# Redesigning a minibinder against a Bradyrhizobium short-chain dehydrogenase

Target, a short-chain dehydrogenase from Bradyrhizobium: MSGELRNCNVVITGASAGVGRAAAHRFARAGARVGLIARDADALNDVKGELEGLGGAGFVAPADVSNPDEVFAAADSIVRQFGPIDVWINDAMVTVFSPVWKTSRA

Starting minibinder: DELRIFPNAENMEITFRLSPDRFLIARYARDPETGRRVLRLYEYDRETDRETLIRTIPVEGEAVRVEYGGRTFVFVFN

Backbone model:
Amino acid sequence: MSGELRNCNVVITGASAGVGRAAAHRFARAGARVGLIARDADALNDVKGELEGLGGAGFVAPADVSNPDEVFAAADSIVRQFGPIDVWINDAMVTVFSPVWKTSRA
Amino acid sequence: DELRIFPNAENMEITFRLSPDRFLIARYARDPETGRRVLRLYEYDRETDRETLIRTIPVEGEAVRVEYGGRTFVFVFN
């Protein structure tokens, strides 16, 4: 049944092309809300439109994943839009990055 | 509750929030020596900053079903 991941908030790094874009499509088909992180905002907007056509929702959050401050800011914007993040997916070819909540200690 | 997860690439890491302090981490990898695909599951405890390997599952079909922490996870491979 489509919508199995309705109300599931997913973040995908490297989401503008390749494996990350494909993963975004698969989660969107299942009804997920997907936060899209990559540098190329125009490419991310294309992906967002594709996800909406597949039954999911996309939110464009441009960031250079080699810069932790940019990733934290992107994650904050996704949380403001969708609420708490349920699933975080890192593309191994982009960087070795722990999920934001694993490294966030005040 | 059943979560369907789509590990679309080798070396992909997927983290799920189980509770405020506990997370399930799934690492999909191919053994470089044998070429076999495996899914390794860890529980991460944020309070102690520790990962514990819970299960190593050979990926031989299109899907792997895992029950953990009161949830059902279905990892779908293609």

All structures and outcomes below were computed with a structural model and remain unverified by experiment.

## p.Arg27Asn

With p.Arg27Asn, the design ranked about level with the starting binder, which remained the working design. Neither side chain at this third-strand position made lasting contact with the target. Binder Ile5 settled against target Phe27, without evident benefit.

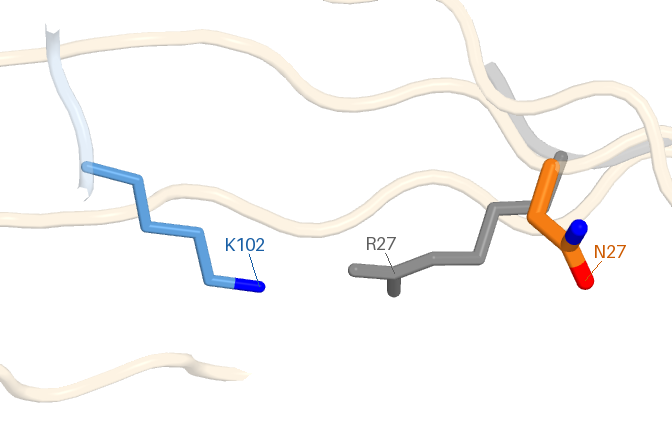
Binder change p.Arg27Asn near target Lys102, with the old side chain gray, the new one orange and target residues blue. The close-ups each come from a single predicted structure, whose polar contacts are dashed; the text follows the consensus of the predictions, so the two can differ.

## p.Pro7Phe

The change p.Pro7Phe was predicted to improve binding greatly and became the working design. Neither residue held a contact with the target. Elsewhere, binder Ile5 met target Phe27 and binder Asn8 hydrogen-bonded to the target's Val19 backbone, while binder Met12 left target Ile89. Proline constrains the backbone and lacks an amide hydrogen, so removing it may have let the first strand settle more favorably.

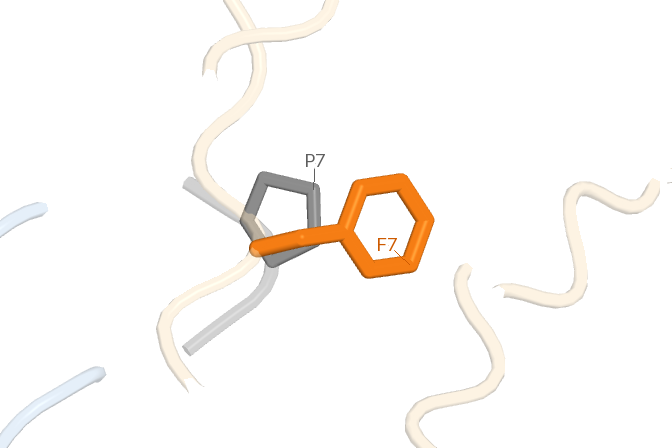
Binder change p.Pro7Phe, with no target residue close enough to draw.

## p.Arg17Leu

Introducing p.Arg17Leu was predicted to impair binding, and it was dropped. On the binder's second strand, arginine had made a backbone-to-backbone hydrogen bond and a salt bridge with target Asp86, bonded to the backbone of target Ile85 and rested on target Trp101. Leucine only grazed Asp86. Losing the backbone bond may have loosened the pairing between binder and target strands.

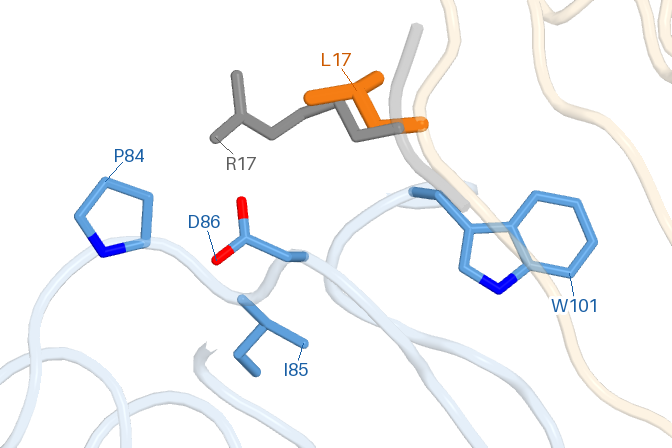
Binder change p.Arg17Leu beside target Pro84, Ile85, Asp86 and Trp101.

## p.Arg4Tyr + p.Phe6Leu

The pair p.Arg4Tyr + p.Phe6Leu ranked far worse and was discarded. In the first strand, Arg4 had formed a salt bridge with target Glu4, and Phe6 had lain against Arg26, Phe27 and Ala30 of a target helix. The model could not place this design reliably. Losing the charge, the aromatic ring or both could have been responsible.

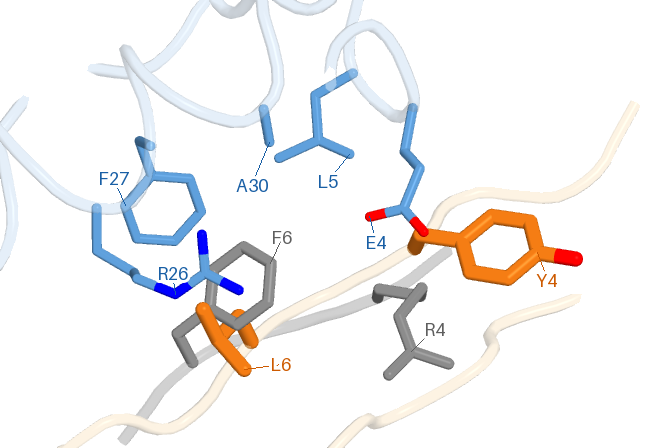
Binder changes p.Arg4Tyr + p.Phe6Leu near target Glu4, Arg26, Phe27 and Ala30.

## p.Glu13His + p.Arg46Ile

A large predicted loss of binding ruled out p.Glu13His + p.Arg46Ile. Histidine kept the second strand's backbone pairing with target Asn90 but lost glutamate's additional hydrogen bond to it. In a binder loop, Arg46 had only brushed the target, whereas isoleucine engaged target Ser98, Trp101 and Lys102. Meanwhile, binder Asn11 left target Ala92 and binder Tyr44 left Lys102. The new contacts apparently did not offset the losses, though neither change could be blamed individually.

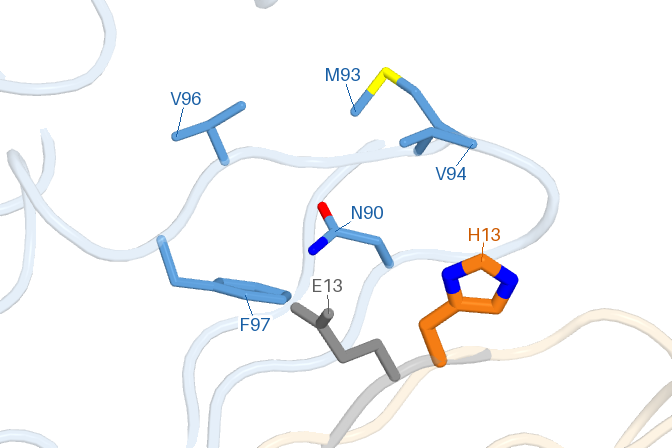
Binder change p.Glu13His near target Asn90, Val96 and Phe97.

## p.Glu13Leu + p.Ile14Val

Combining p.Glu13Leu + p.Ile14Val also ranked far below the working design, which stayed in place. Glu13 had hydrogen-bonded to target Asn90, and Ile14 had nestled against target Ile89. No dependable binding arrangement emerged after the changes. Leucine's side chain cannot hydrogen-bond and valine is shorter than isoleucine, so either might have weakened the second strand's hold.

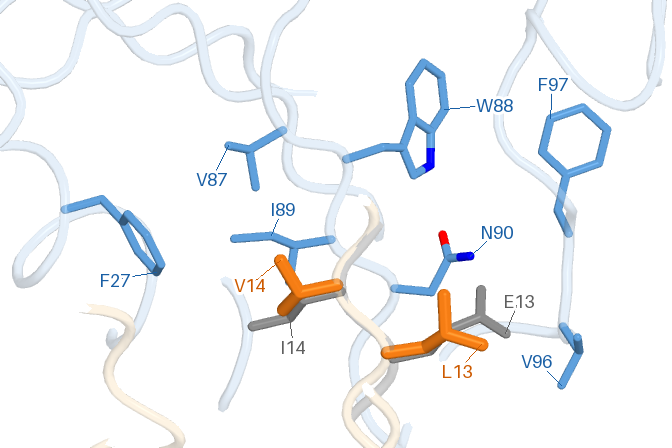
Binder changes p.Glu13Leu + p.Ile14Val, overlaid on the earlier pose, near target Trp88, Ile89 and Asn90.

## p.Phe23Ile + p.Tyr44Gln

Predicted binding was impaired by p.Phe23Ile + p.Tyr44Gln, and neither was kept. Third-strand Phe23 had leaned on target Trp101, which isoleucine scarcely reached. Fourth-strand Tyr44 had lain against target Lys102 and bonded to its backbone, whereas glutamine found no consistent partner. Broad rings probably suited this tryptophan and lysine, although their separate contributions were unresolved.

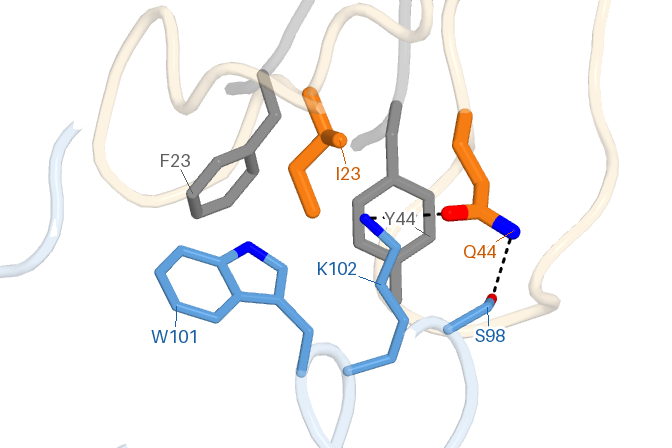
Binder changes p.Phe23Ile + p.Tyr44Gln beside target Ser98, Trp101 and Lys102.

## p.Glu13Asp + p.Asp49Arg

The design carrying p.Glu13Asp + p.Asp49Arg ranked worse and was set aside. Aspartate preserved both kinds of hydrogen bond to target Asn90. Fifth-strand position 49 merely traded a glancing contact with target Lys102 for one with target Ser104. These contacts did not explain the decline, though reversing a charge near the lysine may have contributed.

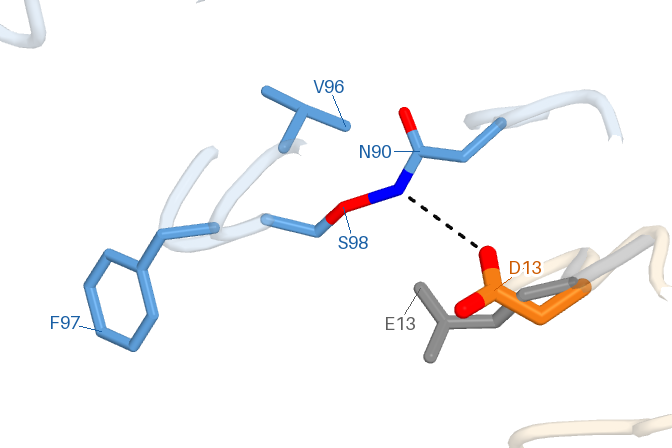
Binder change p.Glu13Asp near target Asn90, Val96, Phe97 and Ser98.

## p.Ile5Leu

With p.Ile5Leu, the design ranked far better and took over as the working design. This first-strand side chain kept its contact with target Phe27 and now reached target Val87 too. Branching farther from the backbone probably helped leucine fit the hydrophobic surface between the target's helix and strand. Binder Arg46 also moved against target Lys102 and Arg105, despite their like charges.

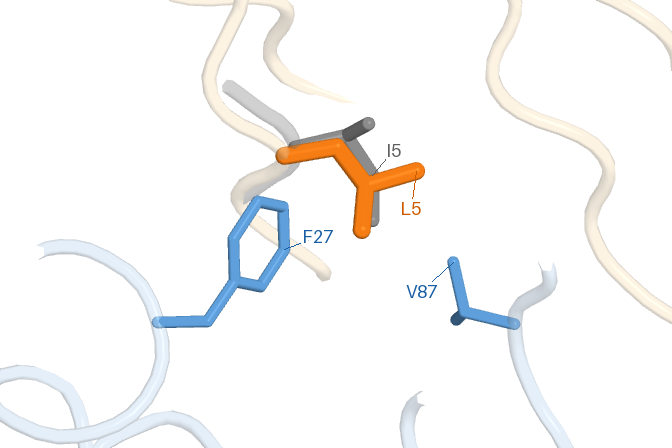
Binder change p.Ile5Leu beside target Phe27 and Val87.

## p.Phe6Pro

The change p.Phe6Pro was predicted to impair binding severely and was rejected. Proline still touched target Arg26 and Phe27 but missed Ala30. Binder Arg4 lost its salt bridge to target Glu4, and binder Asn8 its hydrogen bond to target Val19. Proline likely covered less of the helix while also distorting the first strand.

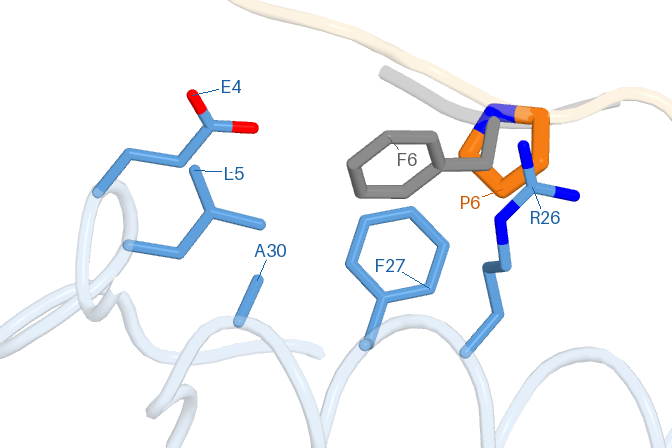
Binder change p.Phe6Pro near target Arg26, Phe27 and Ala30.

## p.Asn8Glu + p.Asn11Gly

Together, p.Asn8Glu + p.Asn11Gly were predicted to improve binding, and both entered the working design. In the loop after the first strand, Glu8 retained asparagine's contacts with target Ala22 and Ala23 but lost the bond to target Val19. Second-strand Gly11, like its predecessor, only skimmed target Asn90, Asp91 and Ala92. The contacts left the gain unexplained. Glutamate might have complemented nearby target Arg26, or glycine might have eased the turn.

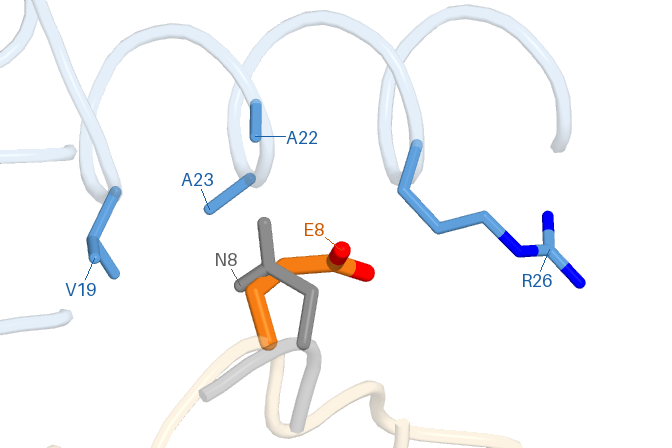
Binder change p.Asn8Glu near target Val19, Ala22, Ala23 and Arg26.

## p.Leu3Val

Predicted binding was essentially unchanged by p.Leu3Val, so leucine stayed. In the first strand, binder Leu3 had rested against target Leu5, which the shorter valine hardly reached. That contact seemed to contribute little.

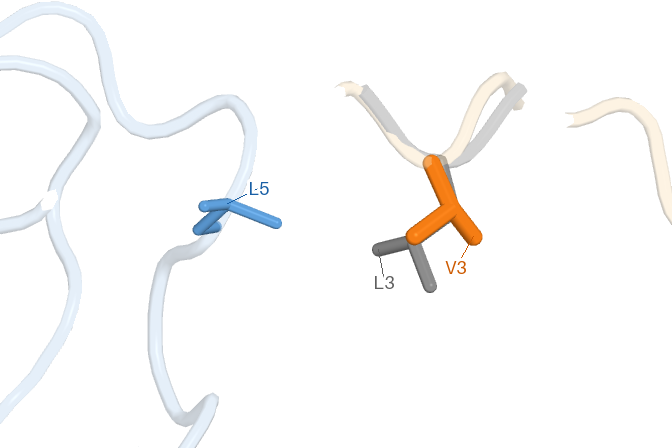
Binder change p.Leu3Val beside target Leu5.

## p.Glu8Ile

Making p.Glu8Ile gave a design that ranked far worse and was abandoned. Isoleucine lost glutamate's contacts with target Ala22 and Ala23, and the binder shifted. Binder Leu5 left target Phe27, binder Phe6 left target Arg26 and binder Leu3 left target Leu5, while new contacts formed around target Met1 and Leu5. A side chain branched close to the backbone may have fitted poorly in a loop that had accommodated polar asparagine and glutamate.

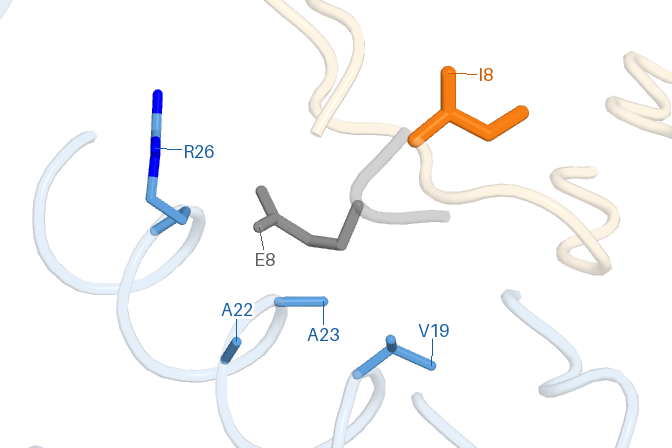
Binder change p.Glu8Ile near target Val19, Ala22, Ala23 and Arg26.

## p.Arg17Lys + p.Glu47Arg

The pair p.Arg17Lys + p.Glu47Arg ranked much like the working design and was not adopted. Lysine gave up arginine's packing against target Asp86 but maintained the backbone bond. Loop position 47 had no regular target partner with either charge.

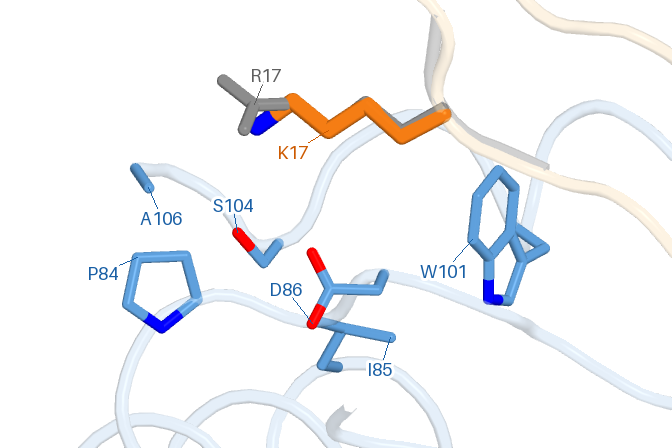
Binder change p.Arg17Lys near target Ile85, Asp86 and Trp101.

## p.Arg17Ala

Likewise, p.Arg17Ala left predicted binding about the same, and arginine remained. Alanine, like lysine, preserved the backbone bond to target Asp86 that leucine had lost in an earlier design. This suggested that strand pairing mattered more here than side-chain length or charge.

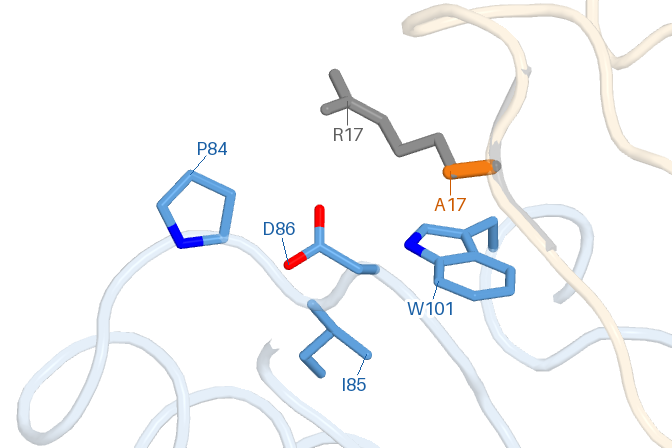
Binder change p.Arg17Ala beside target Pro84, Ile85, Asp86 and Trp101.

## p.Glu10Val

No appreciable change in rank followed p.Glu10Val, and the working design stood. This loop glutamate had only brushed target Ala92, and valine made no persistent contact, so there was little to lose.

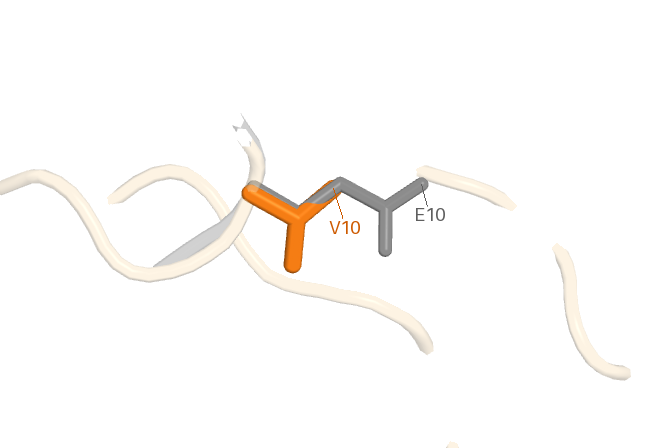
Binder change p.Glu10Val, with no target residue within drawing range.

## p.Glu47Ala

The change p.Glu47Ala was predicted to be neutral for binding and was not retained. Neither side chain engaged the target consistently. As with arginine at this loop position, charge appeared unimportant.

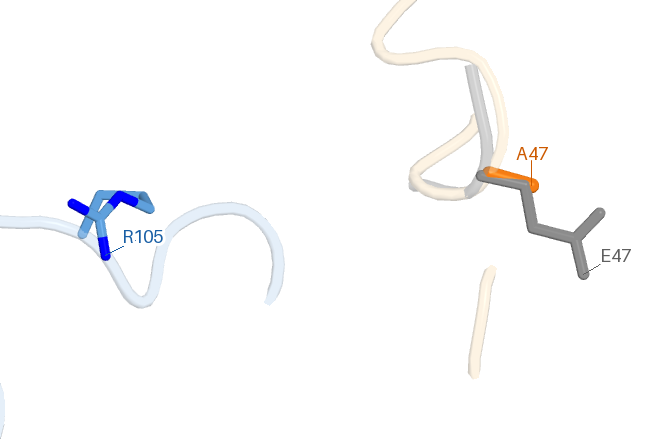
Binder change p.Glu47Ala near target Arg105.

## p.Leu5Glu + p.Phe6Tyr

With p.Leu5Glu + p.Phe6Tyr, the design ranked far worse, and both changes were discarded. Binder Glu5 still met target Phe27, and Tyr6 touched target Arg26 and Phe27 but lost Ala30. The binder shifted, pulling its Leu3 off target Leu5. Burying a carboxylate or a hydroxyl on this largely hydrophobic surface was probably costly, though their effects could not be separated.

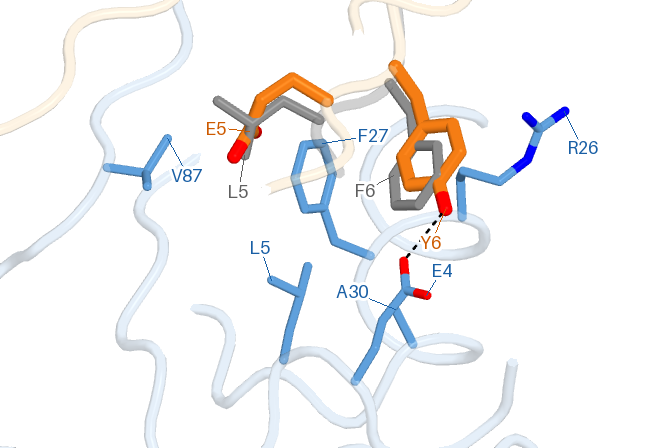
Binder changes p.Leu5Glu + p.Phe6Tyr near target Arg26, Phe27, Ala30 and Val87.

## p.Glu10Met

The design with p.Glu10Met ranked about the same, leaving glutamate in place. Methionine, too, only grazed target Ala92. Together with the valine result, this suggested a tolerant loop position at the interface's edge.

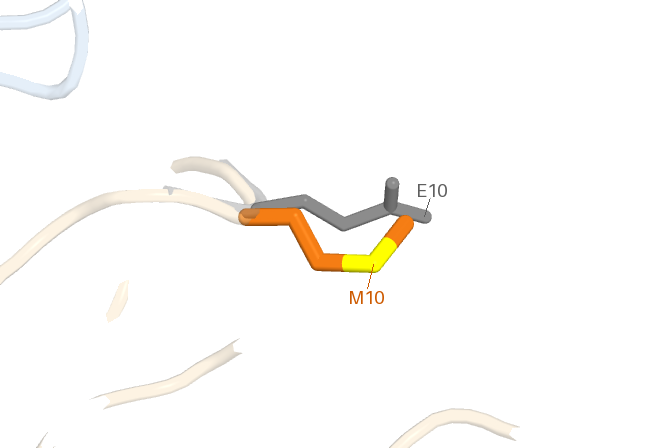
Binder change p.Glu10Met, with no target residue near enough to show.

## The final design

The best design carried p.Ile5Leu + p.Pro7Phe + p.Asn8Glu + p.Asn11Gly. It ranked far better than the start, and its interface was predicted with confidence.

Final sequence: DELRLFFEAEGMEITFRLSPDRFLIARYARDPETGRRVLRLYEYDRETDRETLIRTIPVEGEAVRVEYGGRTFVFVFN

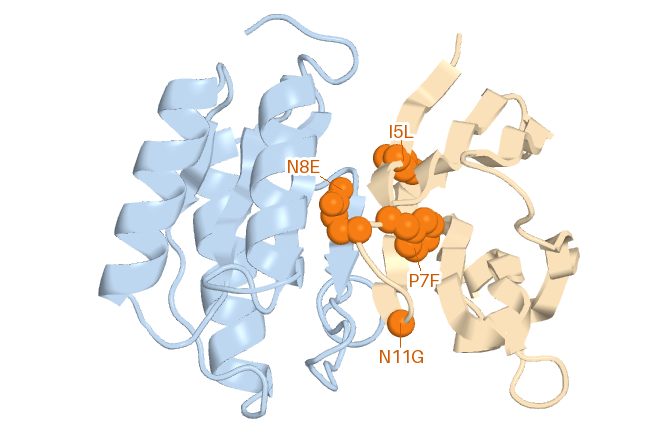
The final complex, with the target pale blue, the binder pale orange and changed side chains as orange spheres.

## What this target wants from a binder

The predictions favor hydrophobic side chains around target Phe27: leucine at binder position 5 and phenylalanine at 6, which also covered target Arg26 and Ala30. Beside them, binder Arg4 paired with target Glu4. They prefer phenylalanine to proline at 7, and a polar residue at 8, with Glu8 and Gly11 the best combination tried.

They also favor intact strand pairing, from binder Glu13, Thr15 and Arg17 to target Asn90, Trp88 and Asp86, with binder Ile14 against target Ile89. Every design replacing Glu13 ranked worse, though each carried another change. Binder rings Phe23 and Tyr44 appeared to suit target Trp101 and Lys102.

Binder positions 3, 10, 27 and 47 tolerated the replacements tried, and 17 accepted lysine or alanine. The predictions argue against proline at 6 or 7, isoleucine at 8, leucine at 17 and, less certainly, polar groups at 5 and 6.